Student: The target, a response regulator from Eubacteriales, offers a hydrophobic helical patch ringed by charged residues. How does a minibinder cover the patch while accommodating those charges?

Target: MIKILFVDDNFDCLKILERVFRKEFIVYTTSGVNAAMEILKNKKVNLVCSDLHMRGETGVVLLQEMIRSDMNIPFILMSGDIDSMEIKRAESYGAVFLEKNGELASRIKRIAVSVEKKGSQAIGEMPACVKKY

Starting binder: EEEEIERRMREIKRRLKARAESSSEDDEFYNEFEQIIKKSRNSGNSGSIVRFLLDLVEYYLDEQR

Predicted structure:
Amino acid sequence: MIKILFVDDNFDCLKILERVFRKEFIVYTTSGVNAAMEILKNKKVNLVCSDLHMRGETGVVLLQEMIRSDMNIPFILMSGDIDSMEIKRAESYGAVFLEKNGELASRIKRIAVSVEKKGSQAIGEMPACVKKY
Amino acid sequence: EEEEIERRMREIKRRLKARAESSSEDDEFYNEFEQIIKKSRNSGNSGSIVRFLLDLVEYYLDEQR
């Protein structure tokens, strides 16, 4: 069963996301980069889905911290706005950008299913969210 | 826009209430849903956030059997 971590400083969003997915996946929710990193260090998480704009540090900072810690976990960046610069930066690190719209949940589900299939074929392997020069 | 949001909320509430009779989990969600949306609207943020939350709840309702 896929373990998904949702990171967003909007608690209403986290509560609804958890309710939507908890019958299909194991769901963790948290509200910031430091708390997210603590979960990632202590739990086996298969997929991270982070909001871009958070009051403290952005979802791109979380992605950078995961890369620095050599965490090869698929990463979804989500945002209600099409912000071109930070989104492009996250995509250069290998993240997938999803707009917060009516298709978000179905797209998250499809990505989670794809991650599960890869885990079944190559335990402890790819995909990497690590950019190399 | 506000009228569209109100219409969607009424339909979601009806669908969740119907399901709450056979599910304690959906009963909890029914009781929480209105408070969540009301708080989001009252915070001064943003028709797009409210619409997104409604999209998620509607996805939940459409995917349940």

Tutor: The binder's second and third helices lie across the target's I16, L17 and V20, with the target's D12, K15, R19, R22, K23 and K109 around the edge. All structures and binding effects here are computed, and would take experiments to confirm.

Student: The binder's F52 rests on the target's C13, K100, N101 and L104, and its D55 hydrogen-bonds to the backbone of the target's G102. Does F52H+D55L weaken binding?

Tutor: No, it is predicted to strengthen it, and becomes the baseline. H52 keeps only the target's K100, L55 lies against the target's N101 and G102, and the binder's K39 gains a salt bridge to the target's D12. Leucine may cost less to bury than aspartate, but neither change is tested alone.

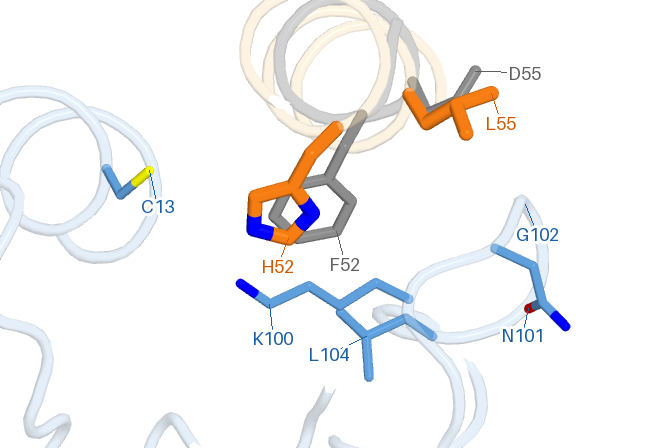
F52H+D55L near the target's K100, N101 and G102, with old side chains gray, new ones orange and target residues blue. Throughout, dashed lines are the polar contacts of just the one model drawn; the text follows the consensus of the predictions, so the two can differ.

Student: The binder's I36 contacts the target's D12, K15 and I16, and Y59 covers the target's V20, A105 and S106. Is I36Y+Y59Q stronger, weaker or unchanged?

Tutor: Much weaker in the prediction, with no reliable bound arrangement. Tyrosine may crowd one spot while glutamine leaves another uncovered.

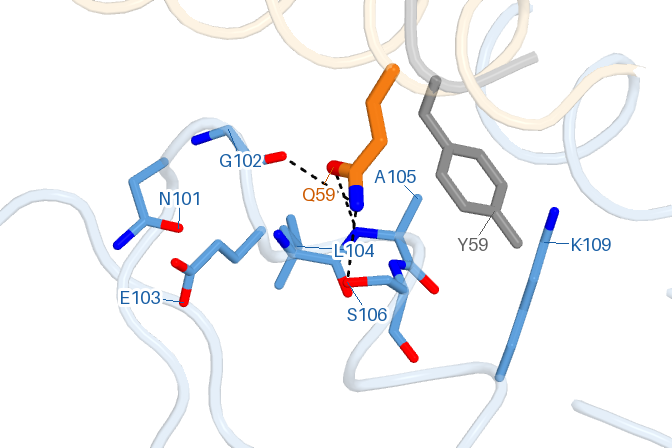
Y59Q near the target's A105, S106 and K109.

Student: The binder's D26 grazes the target's K23, and E63 pairs with the target's K109, close to its like-charged E24. Does D26A+E63W bind better?

Tutor: No, predicted binding is worse. A26 makes no lasting contact, while W63 spreads over the target's V20, F21, E24, F25 and K109. Salt bridges to the target's K109, R19 and R22 disappear, which may outweigh the added packing.

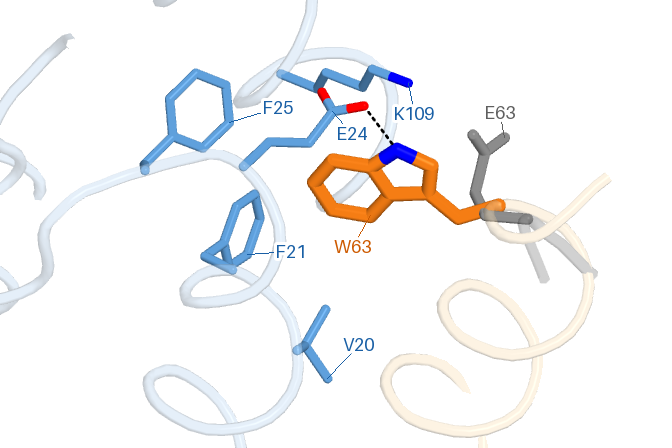
E63W beside the target's F21, E24 and K109.

Student: The binder's F29 lies on the target's I16 and R19, and Y60 touches the target's V20 and hydrogen-bonds to its K23. Which binds more tightly, F29D+Y60F or the baseline?

Tutor: The baseline, by a wide computed margin. D29 pairs with the target's R19 and R22, but the binder's E25 and E28 lose those partners. F60 still packs but cannot make the hydrogen bond. The variant seems to give up hydrophobic cover merely to relocate salt bridges.

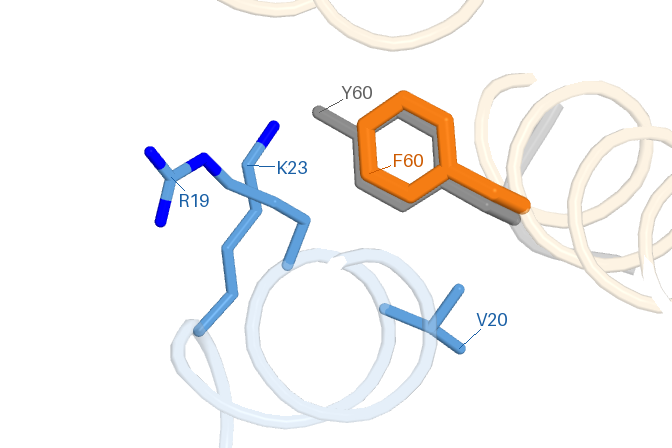
Y60F beside the target's V20 and K23.

Student: The binder's own R19 sits near the target's K23, its E28 pairs with the target's R19, and F29 is as before. How would R19L+E28L+F29W fare?

Tutor: Likely worse than the baseline. Neither leucine holds a contact, and W29 lies on the target's R19 and R22, away from I16. Losing a salt bridge to each arginine may be the cost.

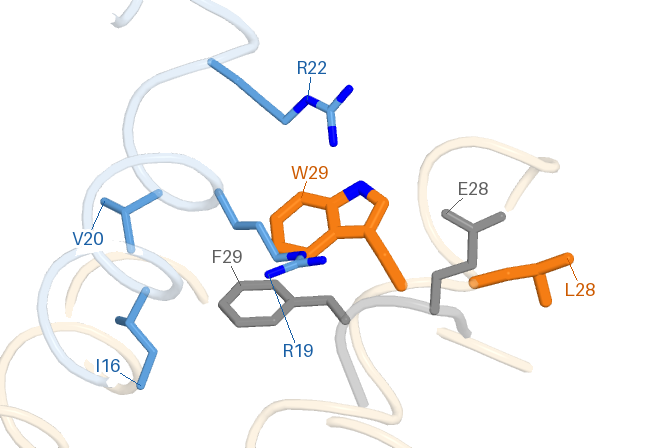
F29W+E28L near the target's I16, R19 and R22.

Student: The binder's E28, F29 and E32 all meet the target's R19. What does E28Q+F29L+E32D do to the interaction?

Tutor: It is predicted to loosen it. Q28 hydrogen-bonds to the target's R19 and R22, and D32 keeps a salt bridge, but L29 no longer reaches the target's I16. Thinner hydrophobic cover is a plausible cause.

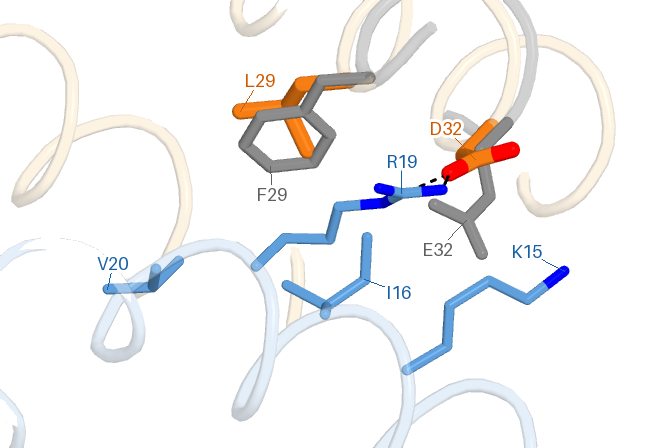
F29L+E32D near the target's K15, I16 and R19.

Student: The binder's E34 has no regular partner, and S40 just brushes the target's D12. Does E34S+S40W weaken binding?

Tutor: No, modelled binding improves, and this becomes the baseline. S34 stays out of contact, while W40 hydrogen-bonds to the target's D12. An indole NH suits a carboxylate, though S34 could contribute indirectly.

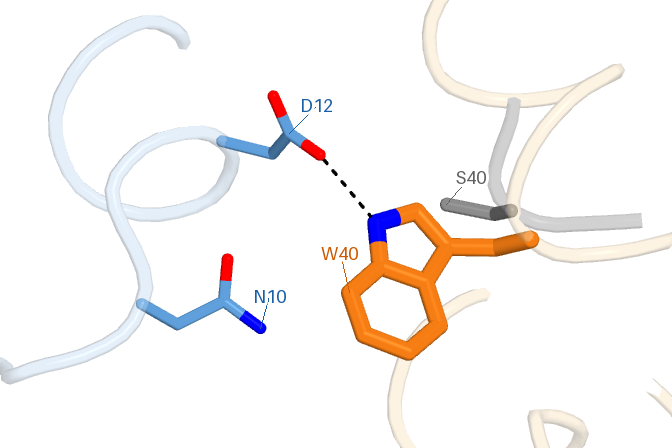
S40W near the target's N10 and D12.

Student: The binder's E25, E28 and K39 form salt bridges with the target's R22, R19 and D12, respectively. Is E25A+E28R+K39E stronger, weaker or unchanged?

Tutor: Far weaker, as computed. A25 hardly reaches the target, R28 faces the target's R19, and E39 faces its D12. One attraction vanishes and two probably become repulsions.

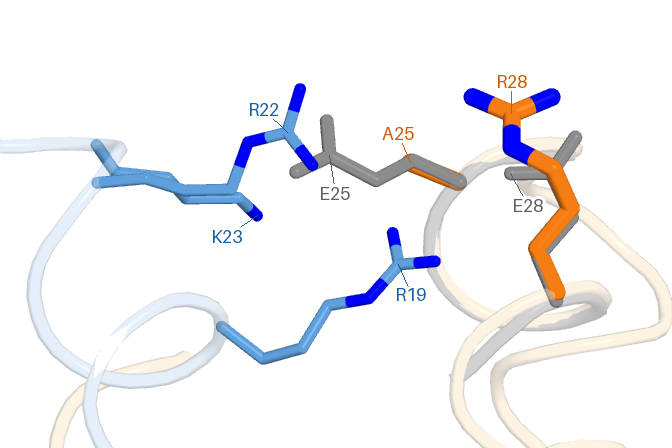
E25A+E28R near the target's R19, R22 and K23.

Student: The binder's D26 still skims the target's K23, and I36 sits on the target's D12, K15 and I16. Does D26Q+I36N improve binding?

Tutor: No, it is predicted to bind much worse. Q26 makes little contact. N36 hydrogen-bonds to the target's D12 but leaves K15 and I16, and both salt bridges to the target's R19 go. A small polar group seems a poor substitute for isoleucine here.

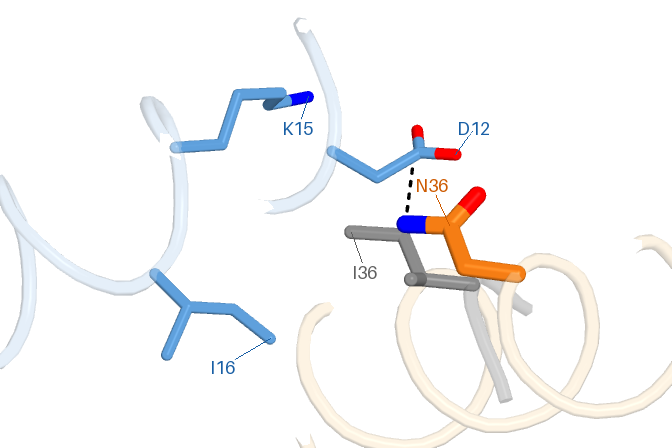
I36N beside the target's D12, K15 and I16.

Student: The binder's F29 covers the target's I16 and R19, while N31 has no steady partner. Which binds more tightly, F29N+N31E or the baseline?

Tutor: The baseline is predicted to, by far. E31 finds no partner, and N29 only hydrogen-bonds to the target's R19. That probably cannot replace a ring against the target's I16.

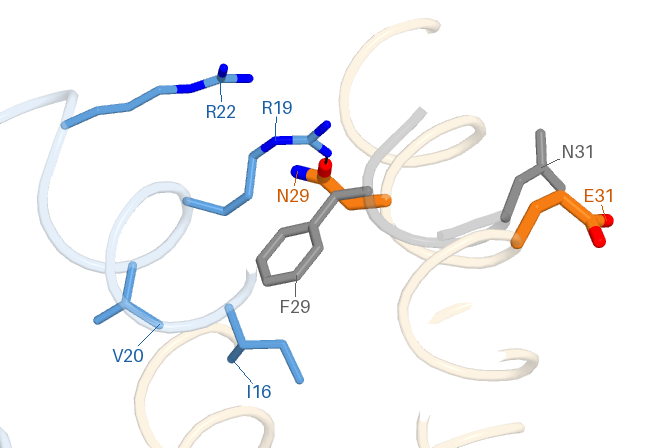
F29N+N31E near the target's I16 and R19.

Student: The binder's E32 contacts the target's K15 and R19, I36 its D12, K15 and I16, and L56 its I16 and L17. How would E32S+I36V+L56Y fare?

Tutor: Likely far worse; the prediction settles on no trustworthy complex. Tyrosine may be too bulky for the patch's center, but the two smaller side chains could also be responsible.

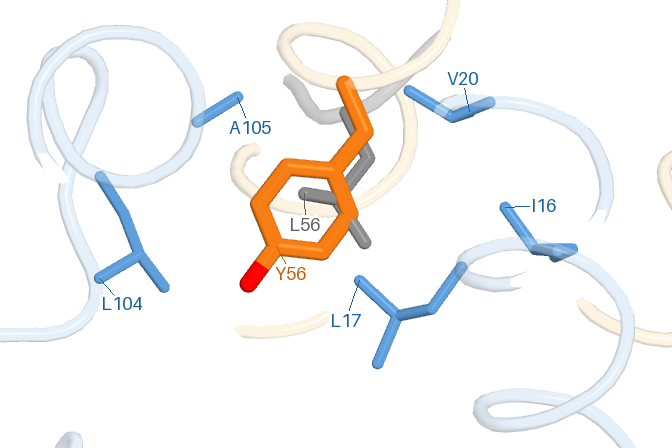
L56Y near the target's I16, L17 and L104.

Student: The binder's E28 pairs with the target's R19, and L53 rests on the target's C13 and I16. What does E28L+L53D do?

Tutor: It greatly loosens the modelled interaction. L28 touches the arginine without pairing with its charge. D53 keeps leucine's neighbors, presumably burying a carboxylate on nonpolar surface near the target's acidic D12.

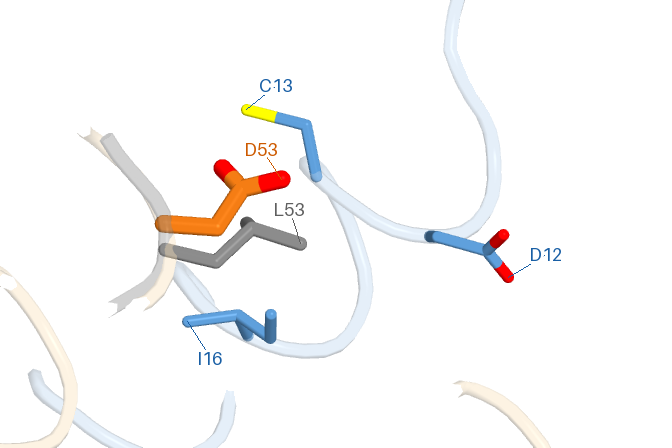
L53D beside the target's D12, C13 and I16.

Student: Take the binder's F29, on the target's I16 and R19, and E32, on the target's K15 and R19. Does F29L+E32R weaken binding?

Tutor: Yes, sharply in the prediction. L29 again misses the target's I16, and R32 trades a salt bridge for likely repulsion from the target's K15.

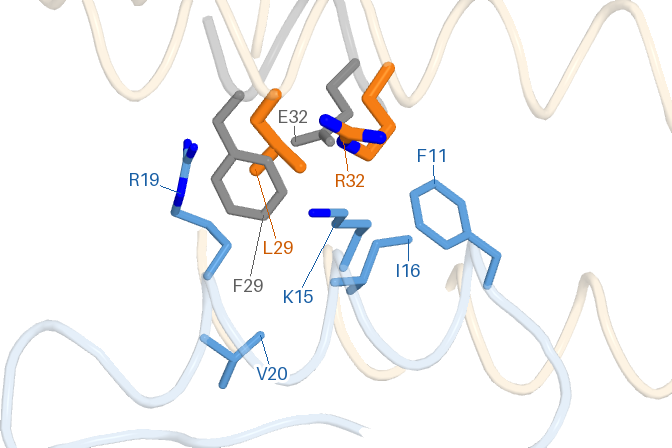
E32R+F29L near the target's K15, I16 and R19.

Student: The binder's W40 hydrogen-bonds to the target's D12, and L53 contacts its C13 and I16. Is W40F+L53I stronger, weaker or unchanged?

Tutor: Essentially unchanged, as computed, so the baseline stays. F40 loses contact, but I53 keeps both neighbors and adds the target's D12, while the binder's N45 hydrogen-bonds to the target's N10 and D12. The tryptophan's bond therefore looks replaceable.

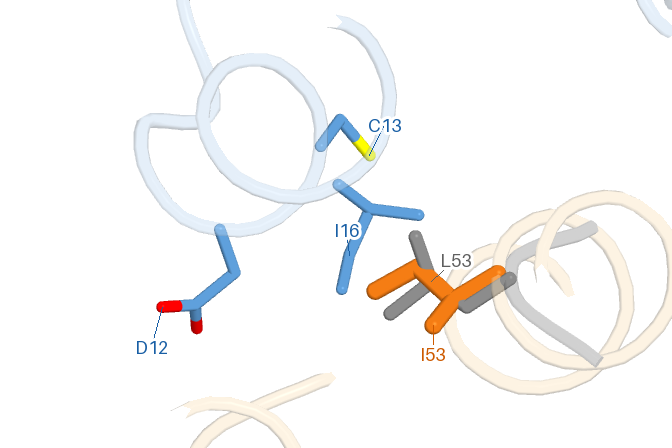
L53I beside the target's D12, C13 and I16.

Student: The binder's E32 pairs with the target's R19, F33 grazes its I16, and E63 pairs with its K109. Does E32Y+F33E+E63Q bind better?

Tutor: No, predicted binding falls steeply. Y32 lies on the target's K15, while E33 and Q63 make only glancing contact. Two salt bridges are gone and a charge sits beside the hydrophobic patch; either could matter.

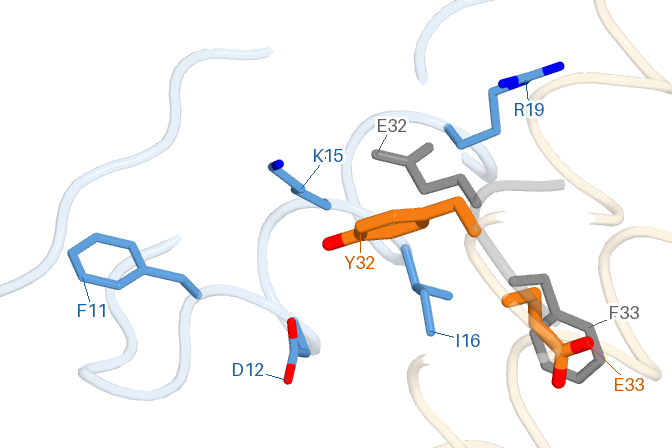
E32Y+F33E near the target's K15, I16 and R19.

Student: The binder's F29 covers the target's I16 and R19, and Y60 its V20 and K23. Which binds more tightly, F29L+Y60L or the baseline?

Tutor: The baseline, with a large predicted lead. L29 loses the target's I16, and L60 touches the target's R19 and V20 but drops K23. Hydrophobicity alone seems insufficient without the rings' reach or the tyrosine hydroxyl.

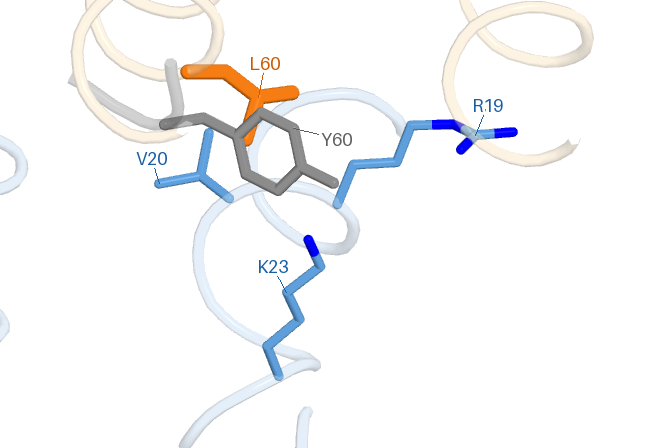
Y60L near the target's R19, V20 and K23.

Student: The binder's L16 and R19 have no steady target contact, and E32 touches the target's K15 and pairs with its R19. How would L16M+R19L+E32L fare?

Tutor: Likely better, and it becomes the baseline. M16 and L19 stay out of contact, and L32 lies on the target's K15, giving up the salt bridge. The binder's D26 now pairs with the target's K23, and F29 reaches the target's V20. Leucine may suit lysine's hydrocarbon stem, and removing the binder's arginine may help the acid pair, but the credit cannot be divided.

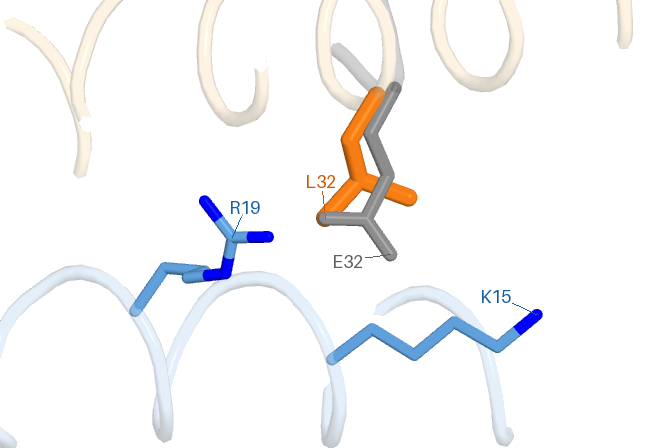
E32L beside the target's K15 and R19.

Student: The binder's S46, in a loop, has no regular partner, and Q64 skims the target's K23. What does S46D+Q64N do?

Tutor: Nothing notable; the modelled interaction holds and the baseline stays. Both residues remain peripheral, which probably explains it.

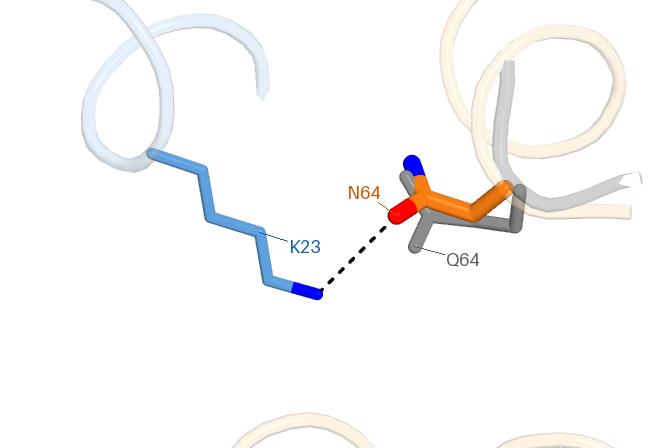
Q64N near the target's K23.

Student: Which design comes out best overall?

Tutor: The one carrying F52H+D55L, E34S+S40W and L16M+R19L+E32L. It is predicted to bind far better than the start, with a confidently modelled interface.

Final binder: EEEEIERRMREIKRRMKALAESSSEDDEFYNLFSQIIKKWRNSGNSGSIVRHLLLLVEYYLDEQR

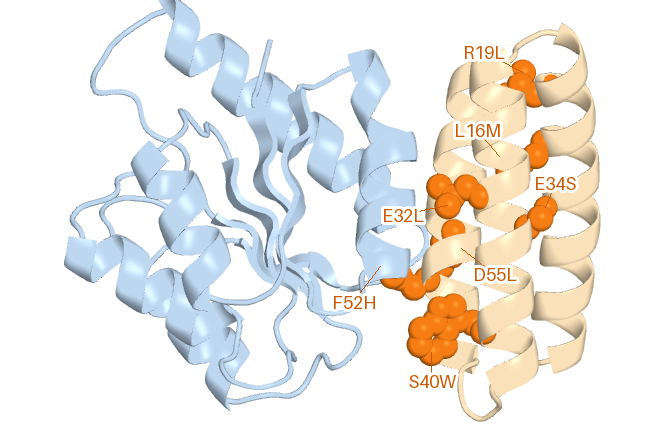
The whole final complex, with the target pale blue, the binder pale orange and side chains that differ from the start as orange spheres.

Student: So what does this target want from a binder?

Tutor: The predictions favor a hydrophobic center: the binder's I36, L56 and leucine or isoleucine at 53 around the target's I16, with F29, Y59 and Y60 around the target's V20. Every variant replacing F29 fares worse, though always alongside other changes.

At the rim, they favor acids at binder positions 25, 26, 28 and 63, facing the target's R22, K23, R19 and K109, and the binder's K39 facing the target's D12. The best design also has L32 on the target's K15, H52 and L55 on the target's loop from K100 to G102, and W40 at the target's D12, though that hydrogen bond seems dispensable.

They disfavor polar or charged groups on the hydrophobic patch, variants adding bulk at its center, and like charges facing each other. Extra contacts do not seem to help when they displace the packing and charge pairs already there.